# A helical minibinder against PTS transporter subunit EIIA

The target is PTS transporter subunit EIIA from a Gemmatimonadota bacterium, possibly a single domain of the full protein.

Target sequence: MKKITIEEYLPIERISLGFAATDAAAVLAELASLLGGQDSSVREAGRDDLVARENGSTTGGGGGIAFPHARVGSLPGLRLAFLRTAAPVDFAALDGRGVDLFVALAAPAQDRVVHLAALSRLSYVFRSASLRDQLRAAPDPEAVRGLVSRVSSEASRSKSAD

Starting design: SDEILEELLELIEKAKESNPEFKEELEIIYEFVKEILSDKENRLFYKVLLKDILPYFANNFGFKDEARELFRRFSR

Predicted starting complex, target first:
């Protein structure tokens, strides 16, 4: 698997806009719910692993975005979720900025390749301040998927020129 | 600094030679470090995710002390 196609793993039902978060714990709980959907064991295991990972160190590297992530043994494949909060949340981000954009991933516990590939791809695509600004203005989940698809396609062409 | 990241690239190349069963993982890590080198404006952004990548590298590829030392220097 050379390149992750982000939108293939980010269906409409895993996109939430305008979530009224009170704190980081509420954000992680909502992300676990999006990632797990109807599967309560994935929701619970995912929530526990998201919290454990975030407690070790923030995934908020700057620019108002964070990448919470979990490895779940029962998960059959990679899942992504997108969450935009109504207001920025204190996520202990390294630049001191509140975080309002969250791109979370859950990977099968035994698939180290897909986990590493997804983290690398997310950091590369979402490093774009222009994309983050457009995501803040996106009117609905279809717009979010369209933005990600277009920028991901452009980033792949740029990266392959190396 | 660029020196620290270039040392990490060299360490990854040695690890690929010694650990062919992890070639795919090591290539992903190699490309990630190259992204950090090429994108100086976003280096703080990438540091946050390096915490997931470096322990994987250190614990599986026999360069534990060297990888930890480079991470310490990079994080300063």
């Amino acid at each position: 698997m050379k390149k992750i196609t982000i939108e293939e793993y980010l269906p409409i039902e895993r996109i939430s806009l305008g979530f009224a978060a009170t704190d980081a714990a509420a954000v992680l709980a909502e992300l676990a719910s999006l990632l797990g959907g109807q599967d309560s064991s994935v929701r619970e295991a995912g929530r526990d692993d998201l919290v454990a990972r975030e407690n070790g160190s923030t995934t908020g590297g700057g620019g108002g975005i964070a990448f919470p992530h979990a490895r779940v043994g029962s998960l059959p494949g990679l899942r992504l979720a997108f969450l935009r909060t109504a207001a920025p949340v204190d996520f202990a981000a390294l630049d001191g900025r509140g975080v309002d954009l969250f791109v979370a991933l859950a990977a099968p516990a035994q698939d180290r390749v897909v986990h590493l590939a997804a983290l690398s791809r997310l950091s590369y695509v979402f490093r774009s301040a222009s994309l983050r600004d457009q995501l803040r203005a996106a009117p609905d989940p279809e717009a979010v998927r369209g933005l990600v698809s277009r920028v991901s396609s452009e980033a792949s062409r740029s990266k392959s020129a190396d | 600094s660029d020196e620290i990241l270039e040392e990490l690239l060299e360490l990854i190349e040695k690890a690929k030679e010694s650990n062919p069963e992890f070639k795919e993982e090591l290539e992903i890590i190699y490309e990630f470090v190259k992204e950090i080198l090429s994108d100086k404006e976003n280096r703080l952004f990438y540091k946050v995710l390096l915490k997931d990548i470096l322990p994987y590298f250190a614990n599986n590829f026999g360069f534990k002390d060297e990888a930890r030392e480079l991470f310490r220097r990079f994080s300063r």

The 76-residue binder rests on its second and third helices. Helix 2 lies along the target helix bearing V113, L116 and S120. From helix 3, binder F45 reaches target I65 and F67, while binder D52 pairs with target R53 and H69.

All structures and binding changes here are computed, not measured. Each trial makes substitutions in the binder and is compared with the baseline, the best design up to that point.

## Trial 1: E25H

Binder E25 forms a salt bridge with target R112 and touches V113 and L116. With E25H in place, the binder is predicted to bind worse. Histidine keeps only the V113 contact and, being mostly neutral, probably cannot replace the carboxylate beside the arginine.

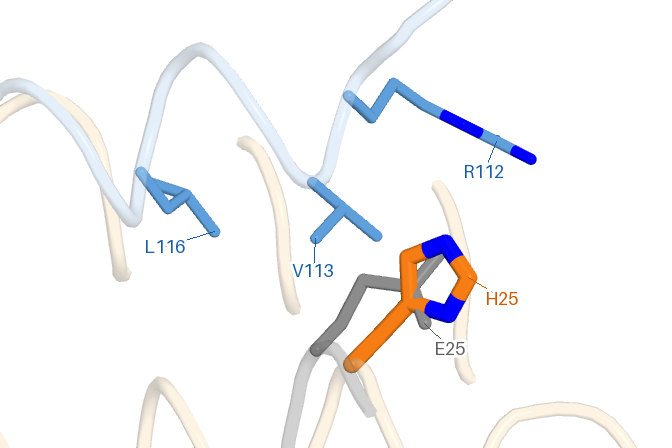
E25H beside target R112, V113 and L116, with the old side chain gray, the new one orange and target residues blue. Only one of the repeated predictions is pictured each time, with dashes for its possible hydrogen bonds; the text follows the consensus of the predictions, so the two can differ.

## Trial 2: F32I, K51H, N59D

Binder F32 rests on target S120 and S123, K51 grazes target S57, and N59 has no lasting partner. Carrying all three substitutions, the design is expected to be a stronger binder, and it becomes the baseline.

I32 now meets target L116, A117 and S120, H51 settles against S57, and D59 remains free. A compact aliphatic side chain may suit this hydrophobic stretch of helix, though the three effects cannot be separated.

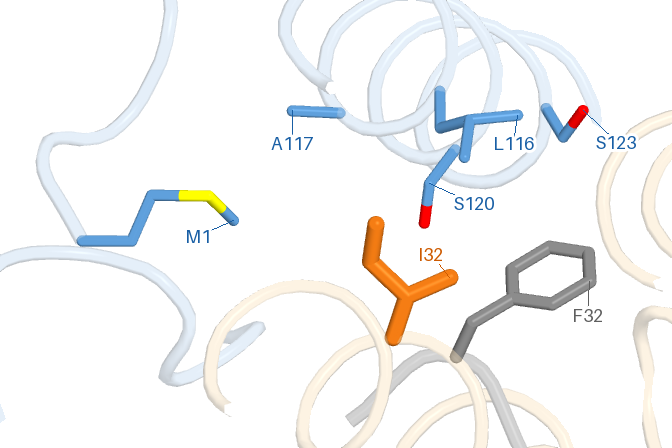
F32I with target L116, A117, S120 and S123.

## Trial 3: L44A, H51G, F57L

Binder L44 touches target G61, H51 touches target S57, and F57 makes no consistent contact. The modeled complex suggests that these substitutions leave binding about the same, so the baseline stands. A44 and G51 only brush the target and L57 stays clear, which suggests that bulk at 44 and 51 is dispensable.

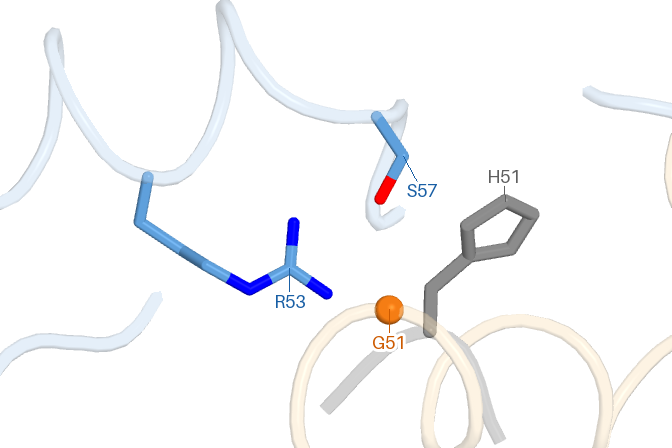
H51G near target R53 and S57.

## Trial 4: E25L, E35K, F45Y

Binder E25 contacts target R112 and V113, E35 skims S120, and F45 sits among G61, I65, F67 and R127. The variant shows reduced predicted binding.

L25 keeps only R112, and K35 finds no partner. Y45 adds hydrogen bonds to target R132 and the G62 backbone, yet the set still loses. Removing two acids and adding a lysine may be unfavorable against this arginine-rich surface.

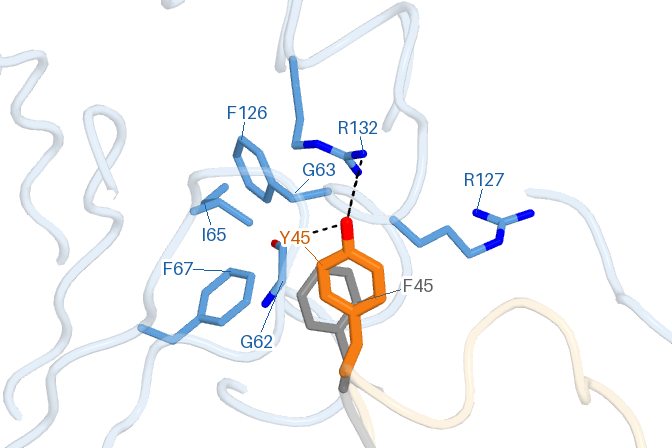
F45Y among target G62, I65, F67, R127 and R132.

## Trial 5: D39F, D52E, Y56M

Binder D39 touches target Y124, D52 bonds to R53 and H69, and Y56 lies against R112, H115 and L116. Together, the substitutions make little difference to predicted binding and are not kept.

E52 preserves the salt bridge and hydrogen bond. F39 spreads over target S123, Y124 and R127, while M56 retains only L116, so gains and losses may cancel.

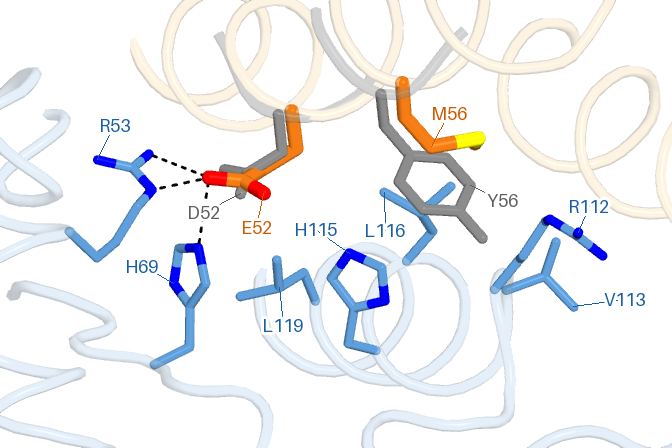
D52E and Y56M with target R53, H69, R112, H115 and L116.

## Trial 6: I32H, V48H, D52Q

Binder I32 covers target L116, A117 and S120, V48 touches T59, and D52 holds R53 and H69. On this prediction, the substitutions would make binding far weaker.

The binder shifts. H32 moves to target S120 and R121, H48 lies along the loop around T59, and Q52 bonds to S57 and T58 instead of R53 and H69. Losing both the charged anchor and hydrophobic packing is a likely cause.

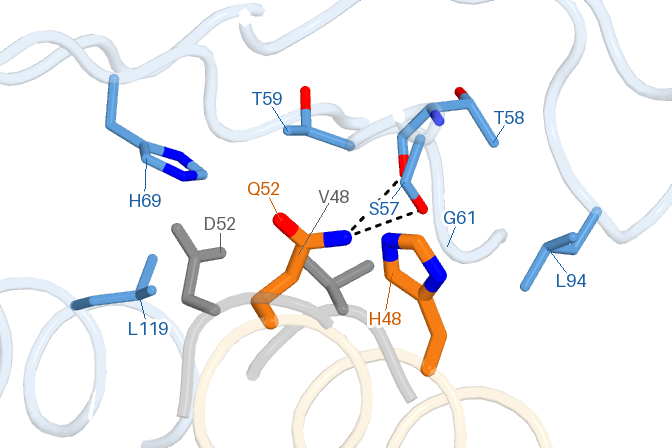
V48H and D52Q near target S57, T58, T59, H69 and L94.

## Trial 7: L44Q

Binder L44 lies against target G61. With L44Q in place, the design plausibly binds better, according to the model, and becomes the baseline.

Q44 itself hardly reaches G61, but binder E35 gains a hydrogen bond to target S120, and the F45 backbone gains one to S123. The benefit may be indirect, with a polar residue at the rim letting the helix settle differently.

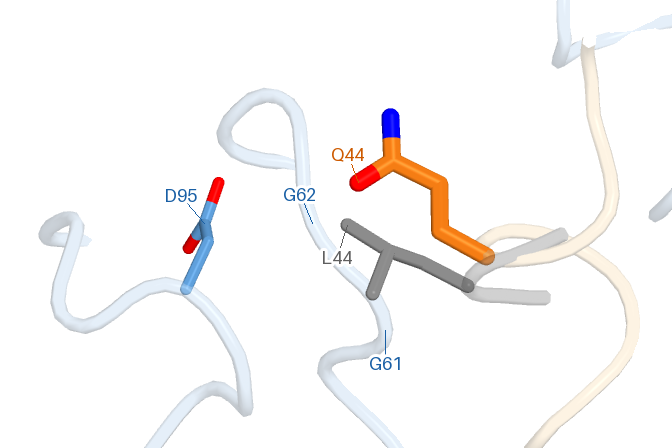
L44Q beside target G61, G62 and D95.

## Trial 8: Q44R

Binder Q44 only grazes target G61. Carrying Q44R, the design is expected to be a weaker binder. The new arginine comes close to target R132, and the like charges probably repel.

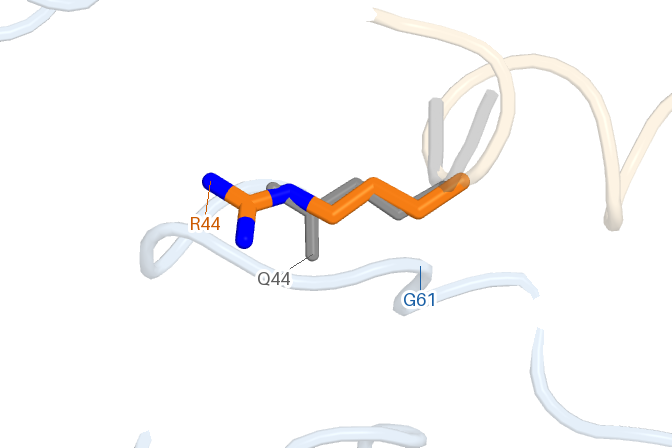
Q44R beside target G61.

## Trial 9: F57I

Binder F57 has no persistent target contact. The modeled complex suggests that F57I does not appreciably change binding, and the baseline stays. Isoleucine is likewise out of reach, consistent with a position outside the interface.

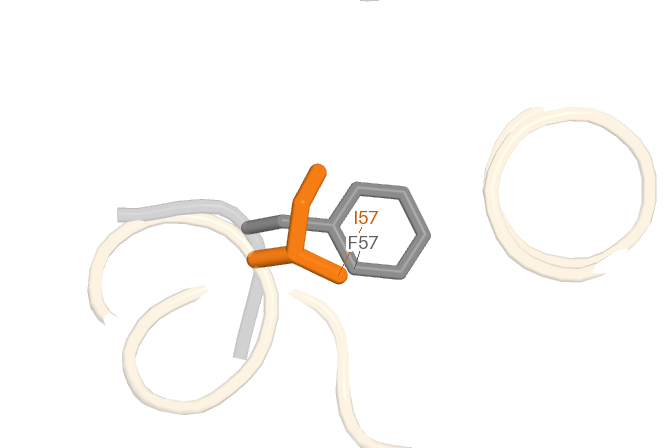
F57I, with no target residue close enough to be drawn.

## Trial 10: I32Q, Q44I, K47R

Binder I32 contacts target L116 and S120, Q44 brushes G61, and K47 rests on L94. The variant shows greatly reduced predicted binding.

R47 keeps L94, I44 presses on target G61 and G62, and Q32 loses L116. The hydrogen bonds gained in trial 7 also disappear. A polar residue at 32 and a hydrophobic one at 44 could each contribute.

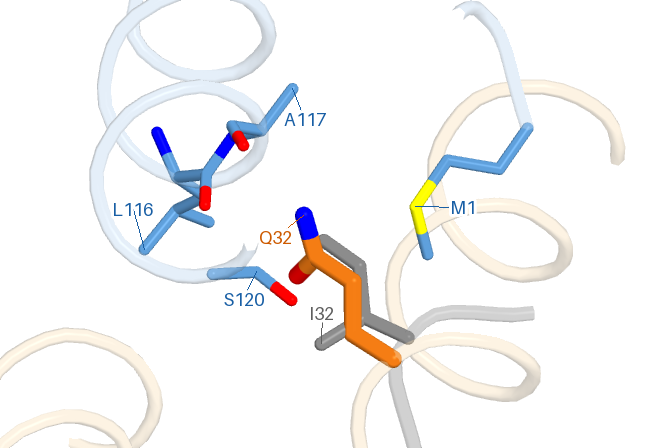
I32Q with target L116, A117 and S120.

## Trial 11: Y46M

Binder Y46 leans on target S123. Y46M makes little difference to predicted binding and is not kept. Methionine has no lasting target contact, so the tyrosine's contact with S123 appears dispensable.

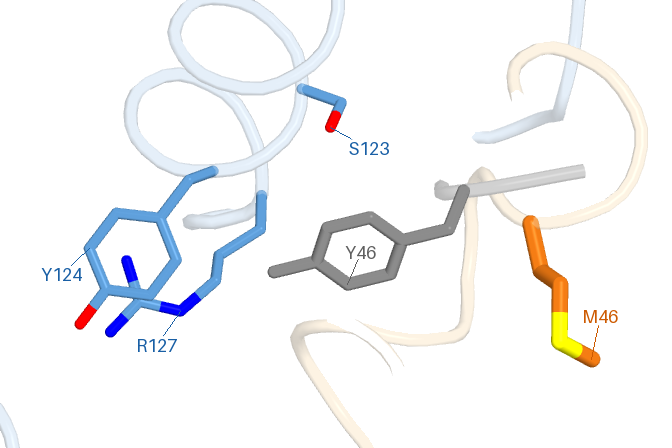
Y46M near target S123, Y124 and R127.

## Trial 12: E25A, Y46L, Y56I

Binder E25 touches target V113, Y46 touches S123, and Y56 lies on R112 and L116 while hydrogen bonding to the R112 backbone. On this prediction, the substitutions would make binding far weaker. The model cannot place the binder reliably, so no contacts are available to explain the loss.

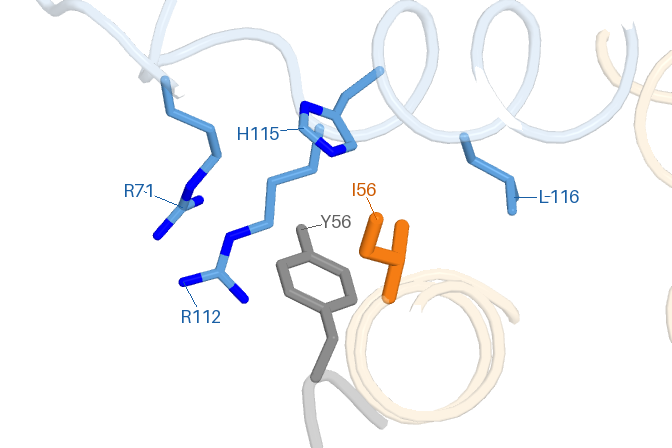
Y56I with target R71, R112, H115 and L116.

## Trial 13: F22K, I32F, H51K

Binder F22 rests on target R112, I32 on L116 and S120, and H51 on S57. With these substitutions in place, the design is predicted to bind far worse.

K22 leaves the interface, F32 loses L116, and K51 still reaches S57. The result agrees with trial 2, which it partly reverses, but placing a lysine near target R112 may also matter.

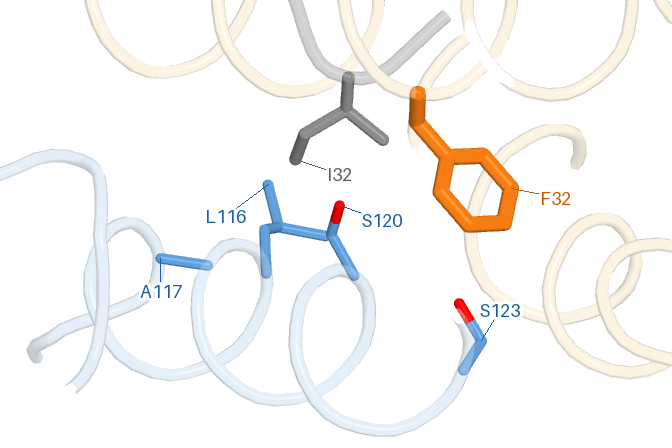
I32F with target L116, A117, S120 and S123.

## Trial 14: F45L, V48L, D52M

Binder F45 contacts target S123, R127 and R132, V48 touches T59, and D52 bonds to R53 and H69. Carrying the three substitutions, the design is expected to be a much weaker binder.

No dependable binding geometry emerges. Methionine cannot form the salt bridge, which echoes trial 6, although neither trial isolates position 52.

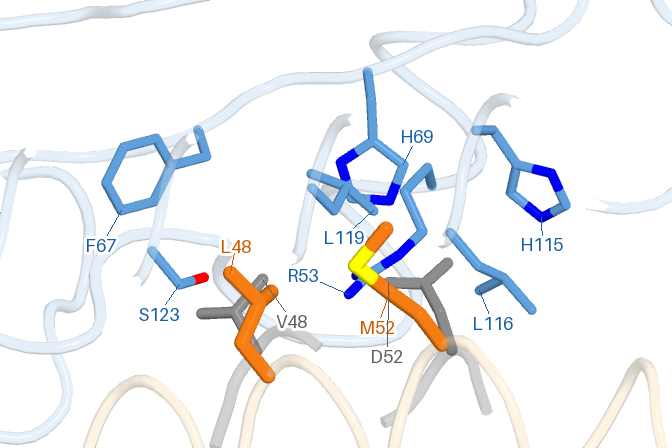
D52M and V48L, overlaid on the earlier design's pose, near target R53, F67, H69 and L119.

## Trial 15: I29Q

Binder I29 sits against target V113 and L116. The modeled complex suggests that I29Q loosens binding. Glutamine keeps only L116, and binder I32 loses its own contact with that leucine. A polar amide is probably a poor cover for this hydrophobic patch.

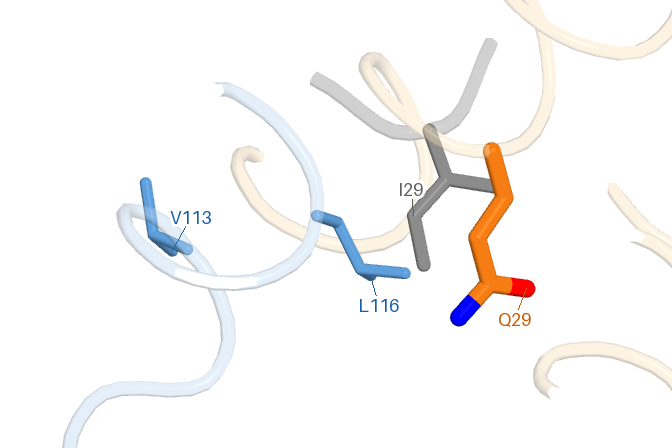
I29Q against target V113 and L116.

## Trial 16: Y46I

Binder Y46 again starts against target S123. The Y46I variant shows greatly reduced predicted binding.

I46 makes no sustained target contact, but neither did the tolerated methionine. Binder F45 rearranges and L49 loses target L116, so the β-branched side chain may disturb helix 3 or its packing within the binder.

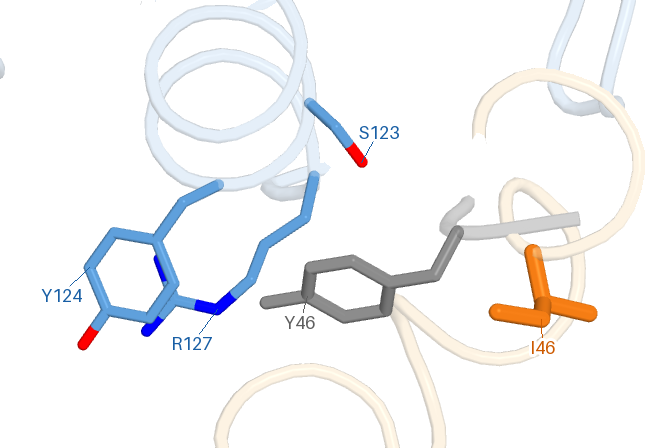
Y46I near target S123, Y124 and R127.

## Trial 17: N42L

Binder N42 touches target R127. N42L greatly helps predicted binding, and the variant becomes the baseline.

Leucine lies on target S123 and Y124, while binder E41 gains a salt bridge with R127. The likely reason is that a nonpolar side chain suits the tyrosine ring and leaves the arginine accessible to nearby acids.

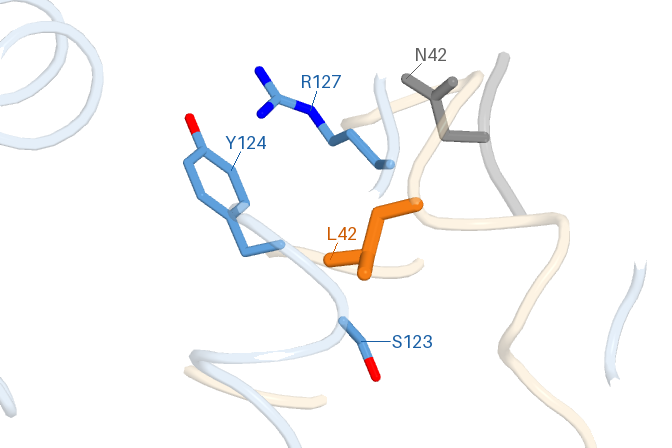
N42L with target S123, Y124 and R127.

## Trial 18: V48I

Binder V48 touches target T59, and its backbone hydrogen bonds to R53. On this prediction, V48I would leave binding about the same, so valine stays. Isoleucine also reaches G61, but the hydrogen bond is no longer seen, perhaps an even trade.

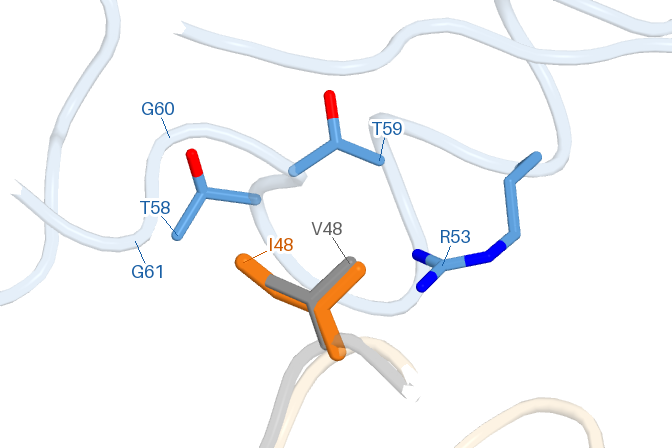
V48I with target R53, T59 and G61.

## Trial 19: E35Q, V48I, L49V

Binder E35 touches target Y124 and pairs with K159, V48 contacts T59 and R53, and L49 lies on L119, S120 and S123. With these substitutions in place, the design is predicted to bind worse.

I48 adds target G61, Q35 loses the salt bridge, and the shorter V49 scarcely reaches L119 and S123. Since V48I alone is neutral, the loss probably comes from position 35, position 49 or both.

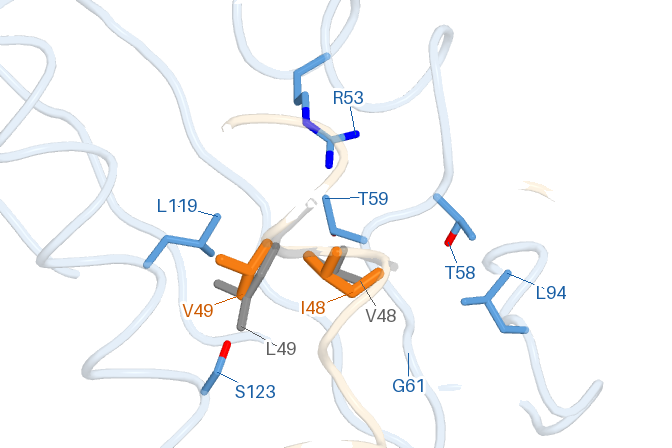
V48I and L49V near target T59, G61, L119 and S123.

## The resulting design

The best design comes from trial 17 and carries F32I, N42L, L44Q, K51H and N59D. Its interface is modeled with confidence, and its predicted binding is far better than that of the start.

Final sequence: SDEILEELLELIEKAKESNPEFKEELEIIYEIVKEILSDKELRQFYKVLLHDILPYFADNFGFKDEARELFRRFSR

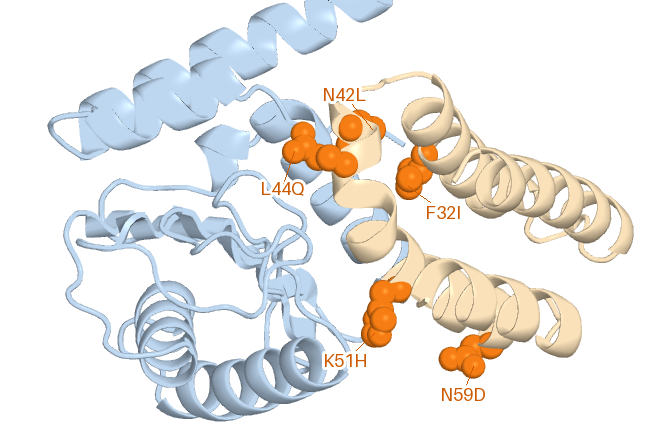
The final complex, with the target pale blue, the binder pale orange and side chains that differ from the start as orange spheres.

## What the target wants

The predictions favor aliphatic side chains along the target helix: binder I29 and I32 over target L116, L49 against L119, and especially L42 on S123 and Y124. Binder F45 sits against target I65 and F67, and Y56 covers R112 and L116. Of these positions, only 29 and 42 were tested alone.

Around this core, the predictions favor acids facing the target's basic residues. Binder D52 engages target R53 and H69, and appears able to be glutamate. Binder D39 and E41 meet target R127, E35 meets K159, and D59 meets R112. Glutamate is preferred to histidine at binder position 25, and glutamine to leucine at 44, while position 57 is permissive.

The modeled results argue against arginine at 44, isoleucine at 46 and glutamine at 29. On the weaker evidence of combined substitutions, they also argue against polar or aromatic residues at 32, shortening L49, and removing the charge at 35 or 52.